# Reading a nanobody interface one mutation at a time

Target, a TonB-dependent receptor from Segetibacter (the sequence may be one domain of it): MAIISGIVKDARSKTPLNEAVVTLSSSAFQGQKFALTDSTGMYSVRNLPAGNYKIAFEMEGYEKFTQENIALQPGMSLGVSFEMVKARKSKDKKIKQENENVITIKKDEN

Starting nanobody, the first template, numbered sequentially along the chain: EVQLVESGGGVVQPGGSLRLSCVASRIIVGESIMAWYRQTPGNQRDWLATIFPNGQTLYADSVKGRFTVSRDNAKNTVYLQMNSLRPEDTALYYCRDRLKGYWGQGTLVTVSS

In silico complex, binder last:
Amino acid sequence: MAIISGIVKDARSKTPLNEAVVTLSSSAFQGQKFALTDSTGMYSVRNLPAGNYKIAFEMEGYEKFTQENIALQPGMSLGVSFEMVKARKSKDKKIKQENENVITIKKDEN
Amino acid sequence: EVQLVESGGGVVQPGGSLRLSCVASRIIVGESIMAWYRQTPGNQRDWLATIFPNGQTLYADSVKGRFTVSRDNAKNTVYLQMNSLRPEDTALYYCRDRLKGYWGQGTLVTVSS
């Protein structure tokens, strides 16, 4: 069984984001799995089957981000960290400023 | 427009139990990420428990094993079962739609002999 973990921060201030929602999906299982970041911005999801993953990051006031094609090997500990961009003010229009989002993917090196 | 109404608070002895309810309108509880918080005077609201649309639950270490979050989607209601209550659990308890940011008005729990 594998692990995905990481740190989520505000892209501008670099402040850790508490209680950001991390959502995982994969053809390796039905439905979705969820995690929340803690006060240091850390999250961890354990007991994951190997497979190809889609990970989403969501938080009130921030643009949702989704990364597909994350390969997870058996027994792998994968770090997926992300810096979230605040949503634009207009709720009437989804004008996304696709900032160069910083996603960091780091294989098990501990 | 969205309303969250907590109830079930009261005065209880140490070691006792209470069940809090949060009735929602204008959101669908079963499709929302719903959470419970508590607040003591002069402090920030502390996260306690979250229930996700798929039924997955998460708990703060301080309440794990004593508190259980659940829901009844037909009644559009989230519950917090609180067991083995201690004086430090005395607080105003709130429910929240985590992604939409809505708060209820709170229900007071007092644990005292």

Every structure and every change in binding described here is computed; none has been measured.

## 1. P53A, L99F and G101S

What happens when CDR2 trades a proline for the smaller alanine (P53A) while CDR3 takes a larger aromatic (L99F) and a small polar residue (G101S)?

Predicted affinity decreases, and the template stays as it is. In the template, P53 rests on the target's F34, L99 lies against the target's E58 and M59, and G101 only brushes the target's E60. For the variant, the model settles on no reliable arrangement, so the new contacts of all three residues are unknown. One possible reason is that L99F and P53A change the size of side chains that fit closely in the template, but the three mutations arrive together and none can be singled out.

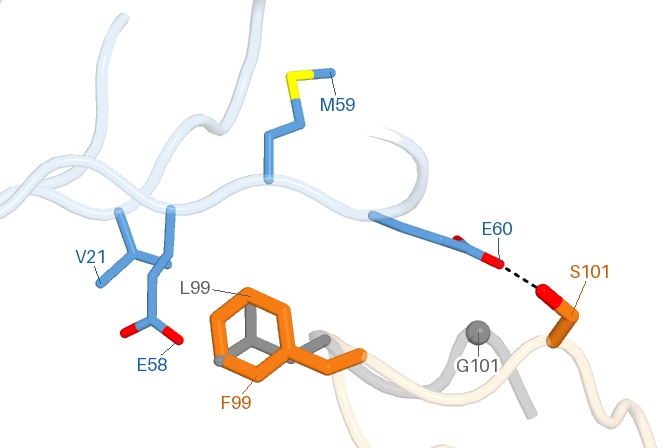
Close-up of L99F and G101S, with the old side chains in gray, the new ones in orange and the target's V21, E58, M59 and E60 in blue. Each close-up shows one of several predicted models, with close polar atoms joined by dashes; only those that persist from model to model count as bonds in the text.

## 2. T50V

T50 sits in CDR2. Does it matter if its hydroxyl group is replaced by a methyl group, as in T50V?

The mutation is predicted to be harmless: affinity stays about the same, and the template is kept. T50 lies against the target's L36, and V50 does too. The two side chains are close in size, which probably explains why the swap makes so little difference.

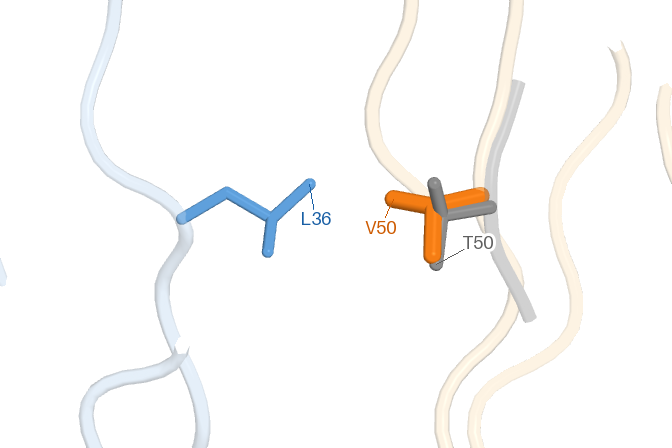
Close-up of T50V beside the target's L36.

## 3. I28T, L58K and R98L

This variant makes one mutation in each CDR: I28T in CDR1, L58K in CDR2 and R98L in CDR3. The last removes a positive charge. What is the combined effect?

Together they are predicted to improve binding by a large margin, and the variant becomes the new template, carrying T28, K58 and L98. The contacts alone would not suggest this. R98 forms a salt bridge with the target's E19 and a hydrogen bond to that residue's backbone, whereas L98 only grazes the target's E19, V21, L36 and E60. L58 rests on the target's L36, while K58 makes just light contact with F34 and L36. Residue 28 has no steady target contact before or after. The visible contacts therefore leave the gain unexplained, and it belongs to the set rather than to any one mutation.

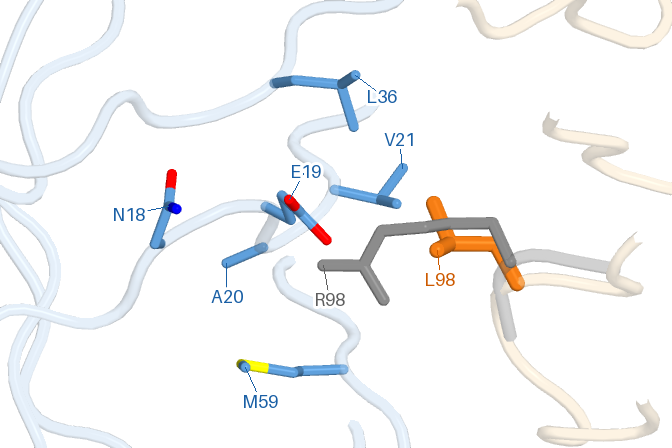
Close-up of R98L near the target's E19, V21, L36 and M59, with N18 and A20 also drawn.

## 4. F52E, Q56E and L98S

Suppose CDR2 gains two negative charges, F52E and Q56E, while CDR3 exchanges a greasy side chain for a small polar one, L98S. How does the template cope?

Predicted affinity decreases sharply, and the template is unchanged. F52 lies against the target's F34 and L36, and Q56 touches F34 while hydrogen-bonding to its backbone. L98 makes only light contacts. No trustworthy pose emerges for the variant. A charged E52 is likely to be a poor partner for the nonpolar F34 and L36, though the combined loss cannot be divided among the three mutations.

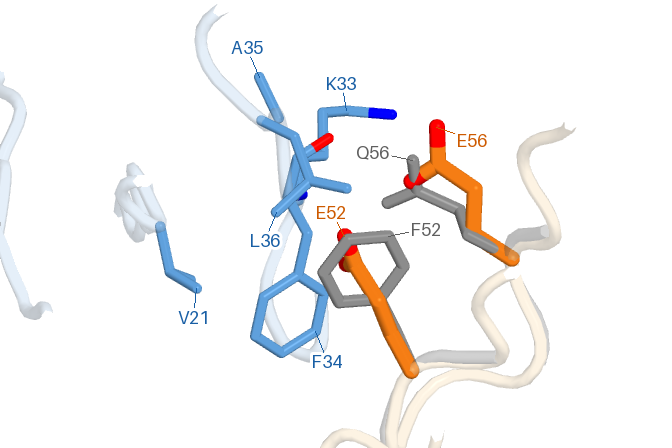
Close-up of F52E and Q56E, laid onto the earlier design's pose, with the target's V21, K33, F34, A35 and L36.

## 5. N54L, Q56L and R96K

Here two polar CDR2 residues become leucines, N54L and Q56L, and a CDR3 arginine becomes another positively charged residue, R96K. Can greasy contact stand in for polar contact?

Not according to the prediction: the variant is expected to bind far less well, and the template stands. N54 loses its hydrogen bond to the backbone of the target's Q32 and its contact with F34; L54 rests on G31 instead. L56 still touches F34 but no longer hydrogen-bonds to its backbone. K96 keeps the salt bridge to the target's E60. The lost hydrogen bonds are a plausible cause, since leucine's side chain cannot form them, but this variant does not separate the two leucines or clear R96K.

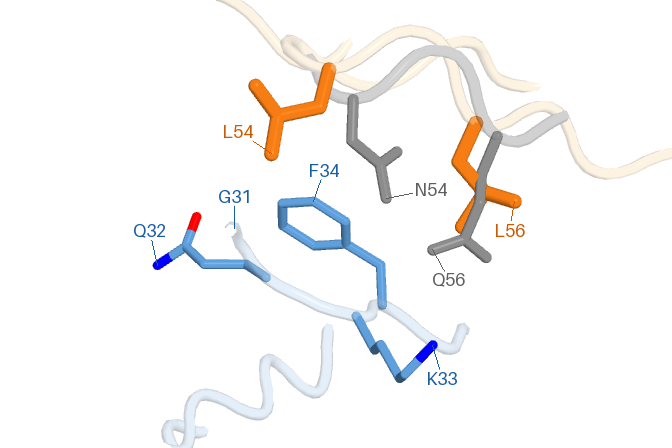
Close-up of N54L and Q56L with the target's G31, Q32, K33 and F34.

## 6. F52D, L98P and G101D

What if F52 in CDR2 becomes a short acid (F52D), while CDR3 takes a proline (L98P) and an acid of its own (G101D)?

The combination is predicted to be very harmful, so the template remains. F52 covers the target's F34 and L36, L98 grazes several residues there, and G101 comes lightly against the target's E60. The variant's own interface cannot be modelled with confidence. Charge offers a reasonable inference: D52 would face nonpolar residues, and D101 would sit near an acid of like charge. How much each mutation contributes stays open.

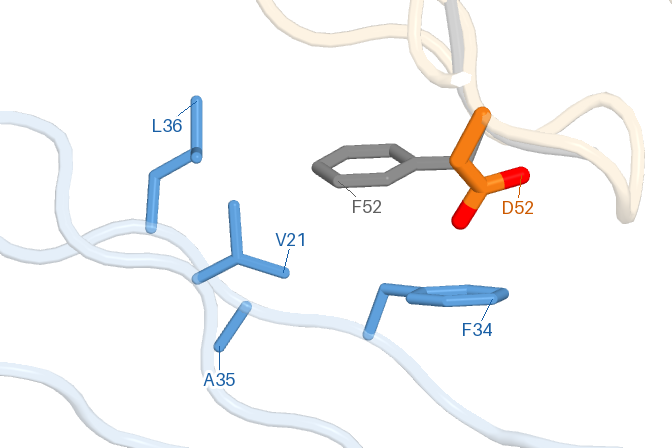
Close-up of F52D, laid onto the earlier design's pose, with the target's V21, F34, A35 and L36.

## 7. M34N

M34 belongs to CDR1. Does replacing its long nonpolar side chain with a polar one, M34N, disturb binding?

It is predicted to be harmless, with affinity about the same, and the template is not replaced. Neither M34 nor N34 has a steady contact with the target. A position that does not touch the partner can plausibly change character without much consequence for binding.

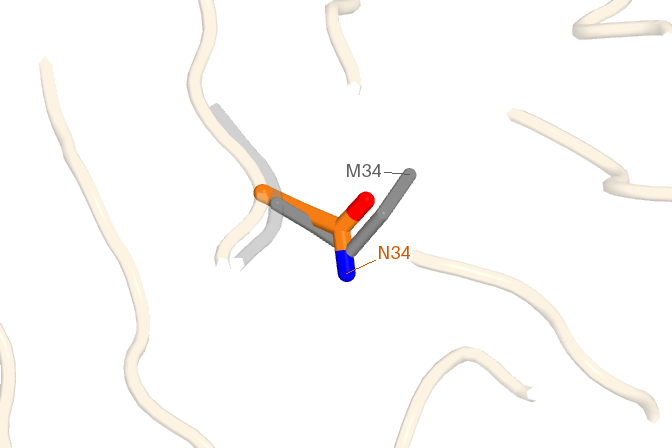
Close-up of M34N, where no target residue is close enough to be drawn.

## 8. Q56V

Q56V is a single CDR2 mutation that trades an amide side chain for a compact nonpolar one. What does it do by itself?

Predicted affinity decreases by a large amount, and the template holds. Q56 touches the target's F34 and hydrogen-bonds to its backbone, but V56 has no steady target contact at all. Farther away, L99 in CDR3 also loses its contact with the target's M59. Valine's side chain cannot form the hydrogen bond, which probably accounts for at least part of the drop.

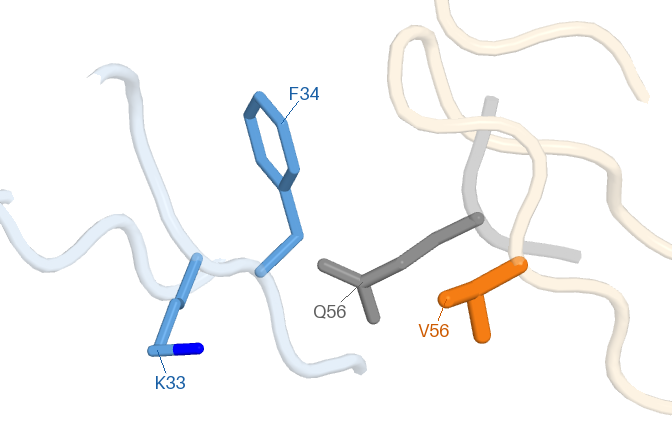
Close-up of Q56V with the target's K33 and F34.

## 9. Q56A

At the same CDR2 position, Q56A cuts the side chain back to a single methyl group. Is a smaller replacement tolerated?

It is predicted to impair binding, a clear loss though not among the largest, and the template stays in place. Like valine, A56 makes no steady contact with the target, so both the touch on F34 and the hydrogen bond to its backbone are gone. Losing the amide again looks like the likeliest reason.

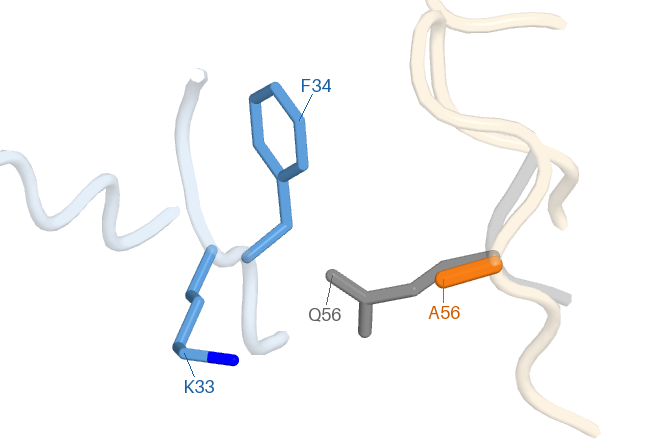
Close-up of Q56A with the target's K33 and F34.

## 10. F52Y

F52Y is a modest change on paper: the CDR2 residue keeps its aromatic ring and gains a hydroxyl group. Is that close enough?

The mutation is predicted to be very harmful, and the template is retained. F52 lies against the target's F34 and L36, while the model finds no dependable placement for the variant with Y52. Perhaps the added polar group is poorly suited to these nonpolar neighbors, but without a reliable pose that remains a guess.

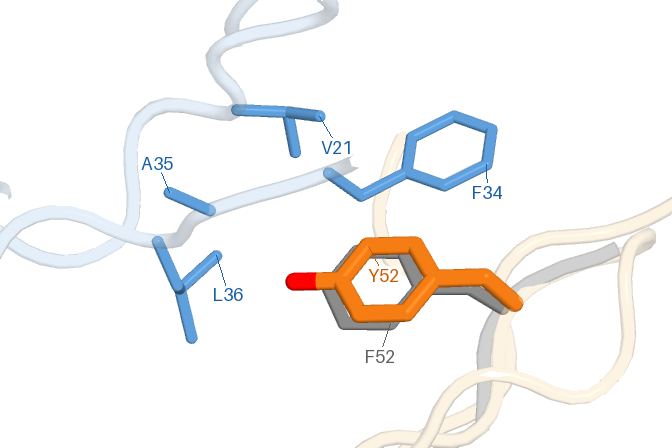
Close-up of F52Y with the target's V21, F34, A35 and L36.

## 11. M34N, Q56E and L99I

This variant spans all three CDRs: M34N in CDR1, Q56E in CDR2 and L99I in CDR3. What do they do in company?

Predicted affinity decreases sharply, and the template carries on. N34 stays out of contact, just as M34 does. E56 only skims the target's F34 and no longer hydrogen-bonds to its backbone. I99 keeps its place against the target's V21 and E58 but loses M59, while I33 picks up a contact with F34. Since M34N alone is predicted to be harmless, the weakened contact at residue 56 is a likely contributor, although L99I may share the blame.

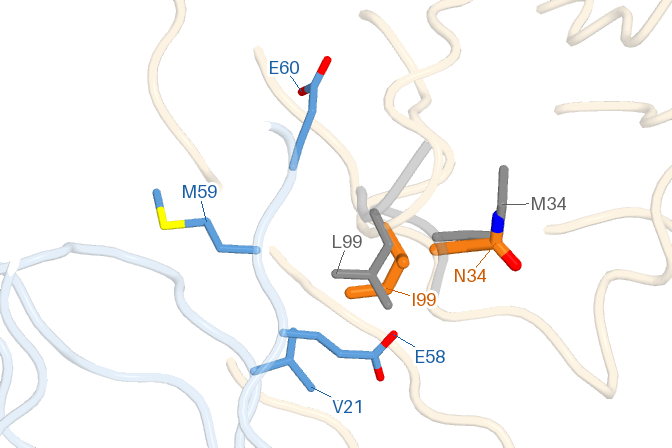
Close-up of L99I and M34N with the target's V21, E58, M59 and E60.

## 12. F52I

F52I keeps the CDR2 side chain nonpolar but removes the ring. Is greasiness enough at this position?

It seems not: the mutation is predicted to impair binding severely, and the template is kept. The contacts of F52 with the target's F34 and L36 have no dependable counterpart, because the variant's pose is uncertain. Isoleucine is smaller and not aromatic, so it may cover those residues less well.

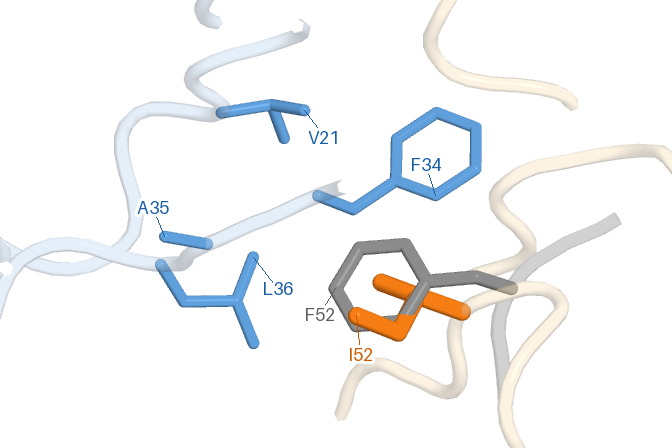
Close-up of F52I with the target's V21, F34, A35 and L36.

## 13. F52Y, R96P and G101L

F52Y returns in CDR2, joined by two CDR3 mutations: R96P, which removes a positive charge, and G101L, which adds a nonpolar side chain. What is the result?

The set is predicted to be very harmful, leaving the template untouched. F52Y alone already carries a large predicted loss, so the outcome says little about its companions. R96 forms a salt bridge with the target's E60 that proline, having no charge, cannot make. The model gives no firm view of the variant's own contacts.

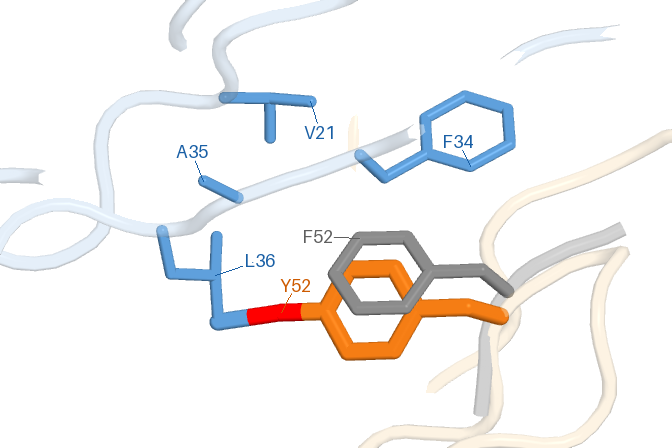
Close-up of F52Y with the target's V21, F34, A35 and L36.

## 14. F52S, Q56F and L99Y

Now the aromatic group leaves one CDR2 position and appears at another, F52S with Q56F, while CDR3 takes L99Y. Can the ring simply move?

Predicted affinity decreases greatly, and the template survives. In it, F52 lies against the target's F34 and L36, Q56 hydrogen-bonds to the backbone of F34, and L99 contacts the target's V21, E58 and M59. None of these can be traced reliably in the variant. Serine is too small to replace phenylalanine's nonpolar surface, and phenylalanine's side chain cannot form glutamine's hydrogen bond; either could contribute, as could L99Y.

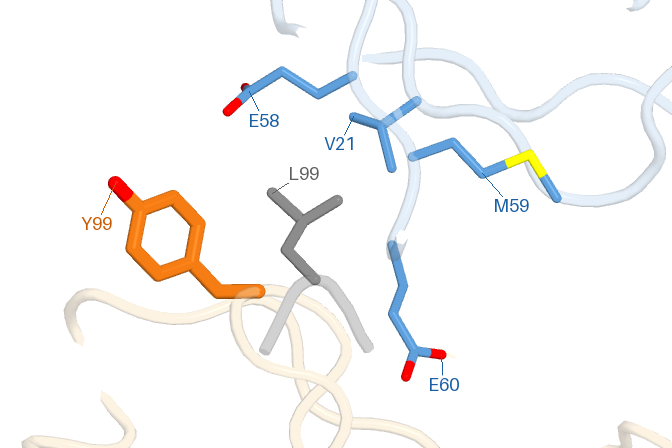
Close-up of L99Y, laid onto the earlier design's pose, with the target's V21, E58, M59 and E60.

## 15. L98W

L98W puts the largest natural side chain into the middle of CDR3. Does more surface mean better binding?

The mutation is predicted to be very harmful, so the template does not change. Locally, W98 looks like a gain: it lies against the target's E19 and L36 and hydrogen-bonds to the backbone of E19, where L98 makes only light contact. Elsewhere, however, framework residue Y37 loses both its hydrogen bond to E19 and its contact with that residue, and W47 loses L36. The bulky ring probably crowds out these neighbors.

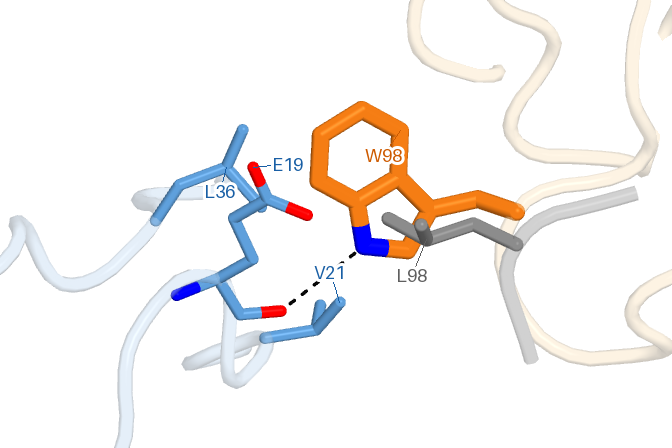
Close-up of L98W with the target's E19, V21 and L36.

## 16. I33T

In CDR1, I33T replaces a nonpolar side chain with a smaller one bearing a hydroxyl group. What follows?

It is predicted to be helpful: affinity increases plainly, and this variant, with T33, becomes the template. The contact itself shrinks, since I33 lies against the target's V21 and T33 only skims it. The listed contacts do not explain the improvement, but they do suggest that full nonpolar contact here is not essential.

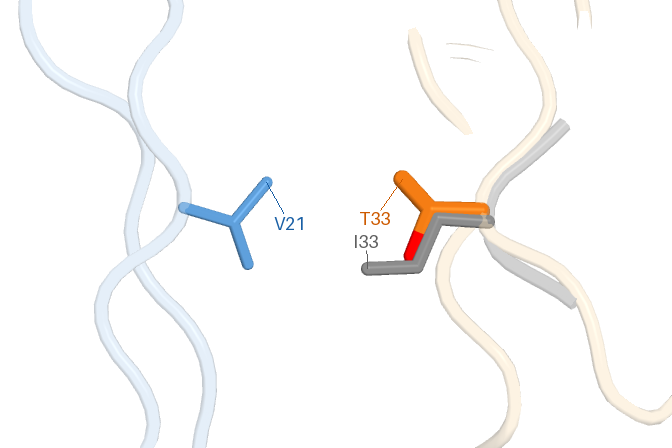
Close-up of I33T beside the target's V21.

## 17. P53D, R96F and G101K

This variant reshuffles charge: P53D adds an acid in CDR2, while in CDR3 R96F removes a positive charge and G101K introduces one. Does the new layout work?

Predicted affinity decreases sharply, and the template keeps its place. P53 rests on the target's F34, and R96 forms salt bridges with the target's E19 and E60. The variant's arrangement is too uncertain to show what replaces them. Uncharged F96 cannot form those salt bridges, a plausible source of loss, but P53D and G101K come with it and the effects cannot be separated.

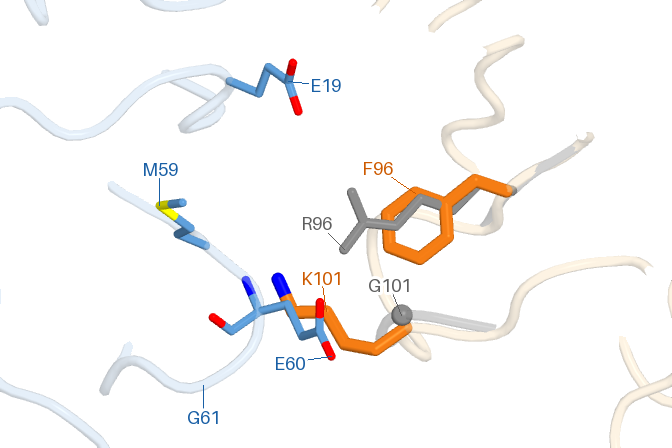
Close-up of G101K and R96F, laid onto the earlier design's pose, with the target's E19, M59, E60 and G61.

## The best design

The variant with I33T is the best overall, predicted to bind far better than the starting nanobody. It differs from the start by I28T, I33T, L58K and R98L: EVQLVESGGGVVQPGGSLRLSCVASRITVGESTMAWYRQTPGNQRDWLATIFPNGQTKYADSVKGRFTVSRDNAKNTVYLQMNSLRPEDTALYYCRDLLKGYWGQGTLVTVSS

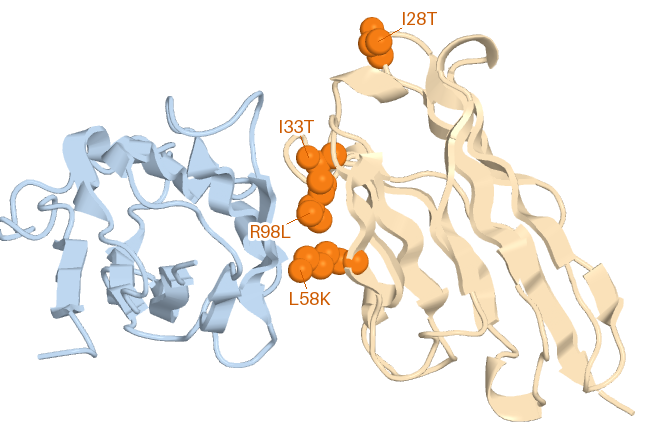
The whole final complex, with the target in pale blue, the binder in pale orange and the side chains that differ from the start as orange spheres.

## What this target wants from a binder

The predictions favor a nonpolar, aromatic anchor in CDR2. F52 covers the target's V21, F34 and L36 in the final model, and neither tyrosine nor isoleucine replaces it when tried alone. Acids and serine fare badly there too, though only in combinations.

Beside it, the target's backbone asks for polar side chains. Q56 hydrogen-bonds to the backbone of F34, and both single replacements, valine and alanine, are predicted to impair binding. N54 does the same with the backbone of Q32, but its only replacement, leucine, comes with other mutations, so its importance is likely rather than shown.

The target's E19 and E60 favor a positive charge at position 96. Lysine preserves a salt bridge, yet appears only within a losing set; proline and phenylalanine also appear only in such sets. At position 98, a modest nonpolar leucine serves well and tryptophan is too much, apparently at the expense of Y37 and W47, two framework residues worth leaving room for. L99 and P53 belong to the contact surface, but no variant tests them alone.

Some positions are forgiving. T50V and M34N are predicted to be harmless, and a small polar threonine at position 33 is favored over isoleucine. The large gain from I28T, L58K and R98L is best treated as a joint effect. Overall, the predictions favor keeping F52 and Q56, keeping positive charge near the target's acids, and avoiding bulk that costs neighboring contacts.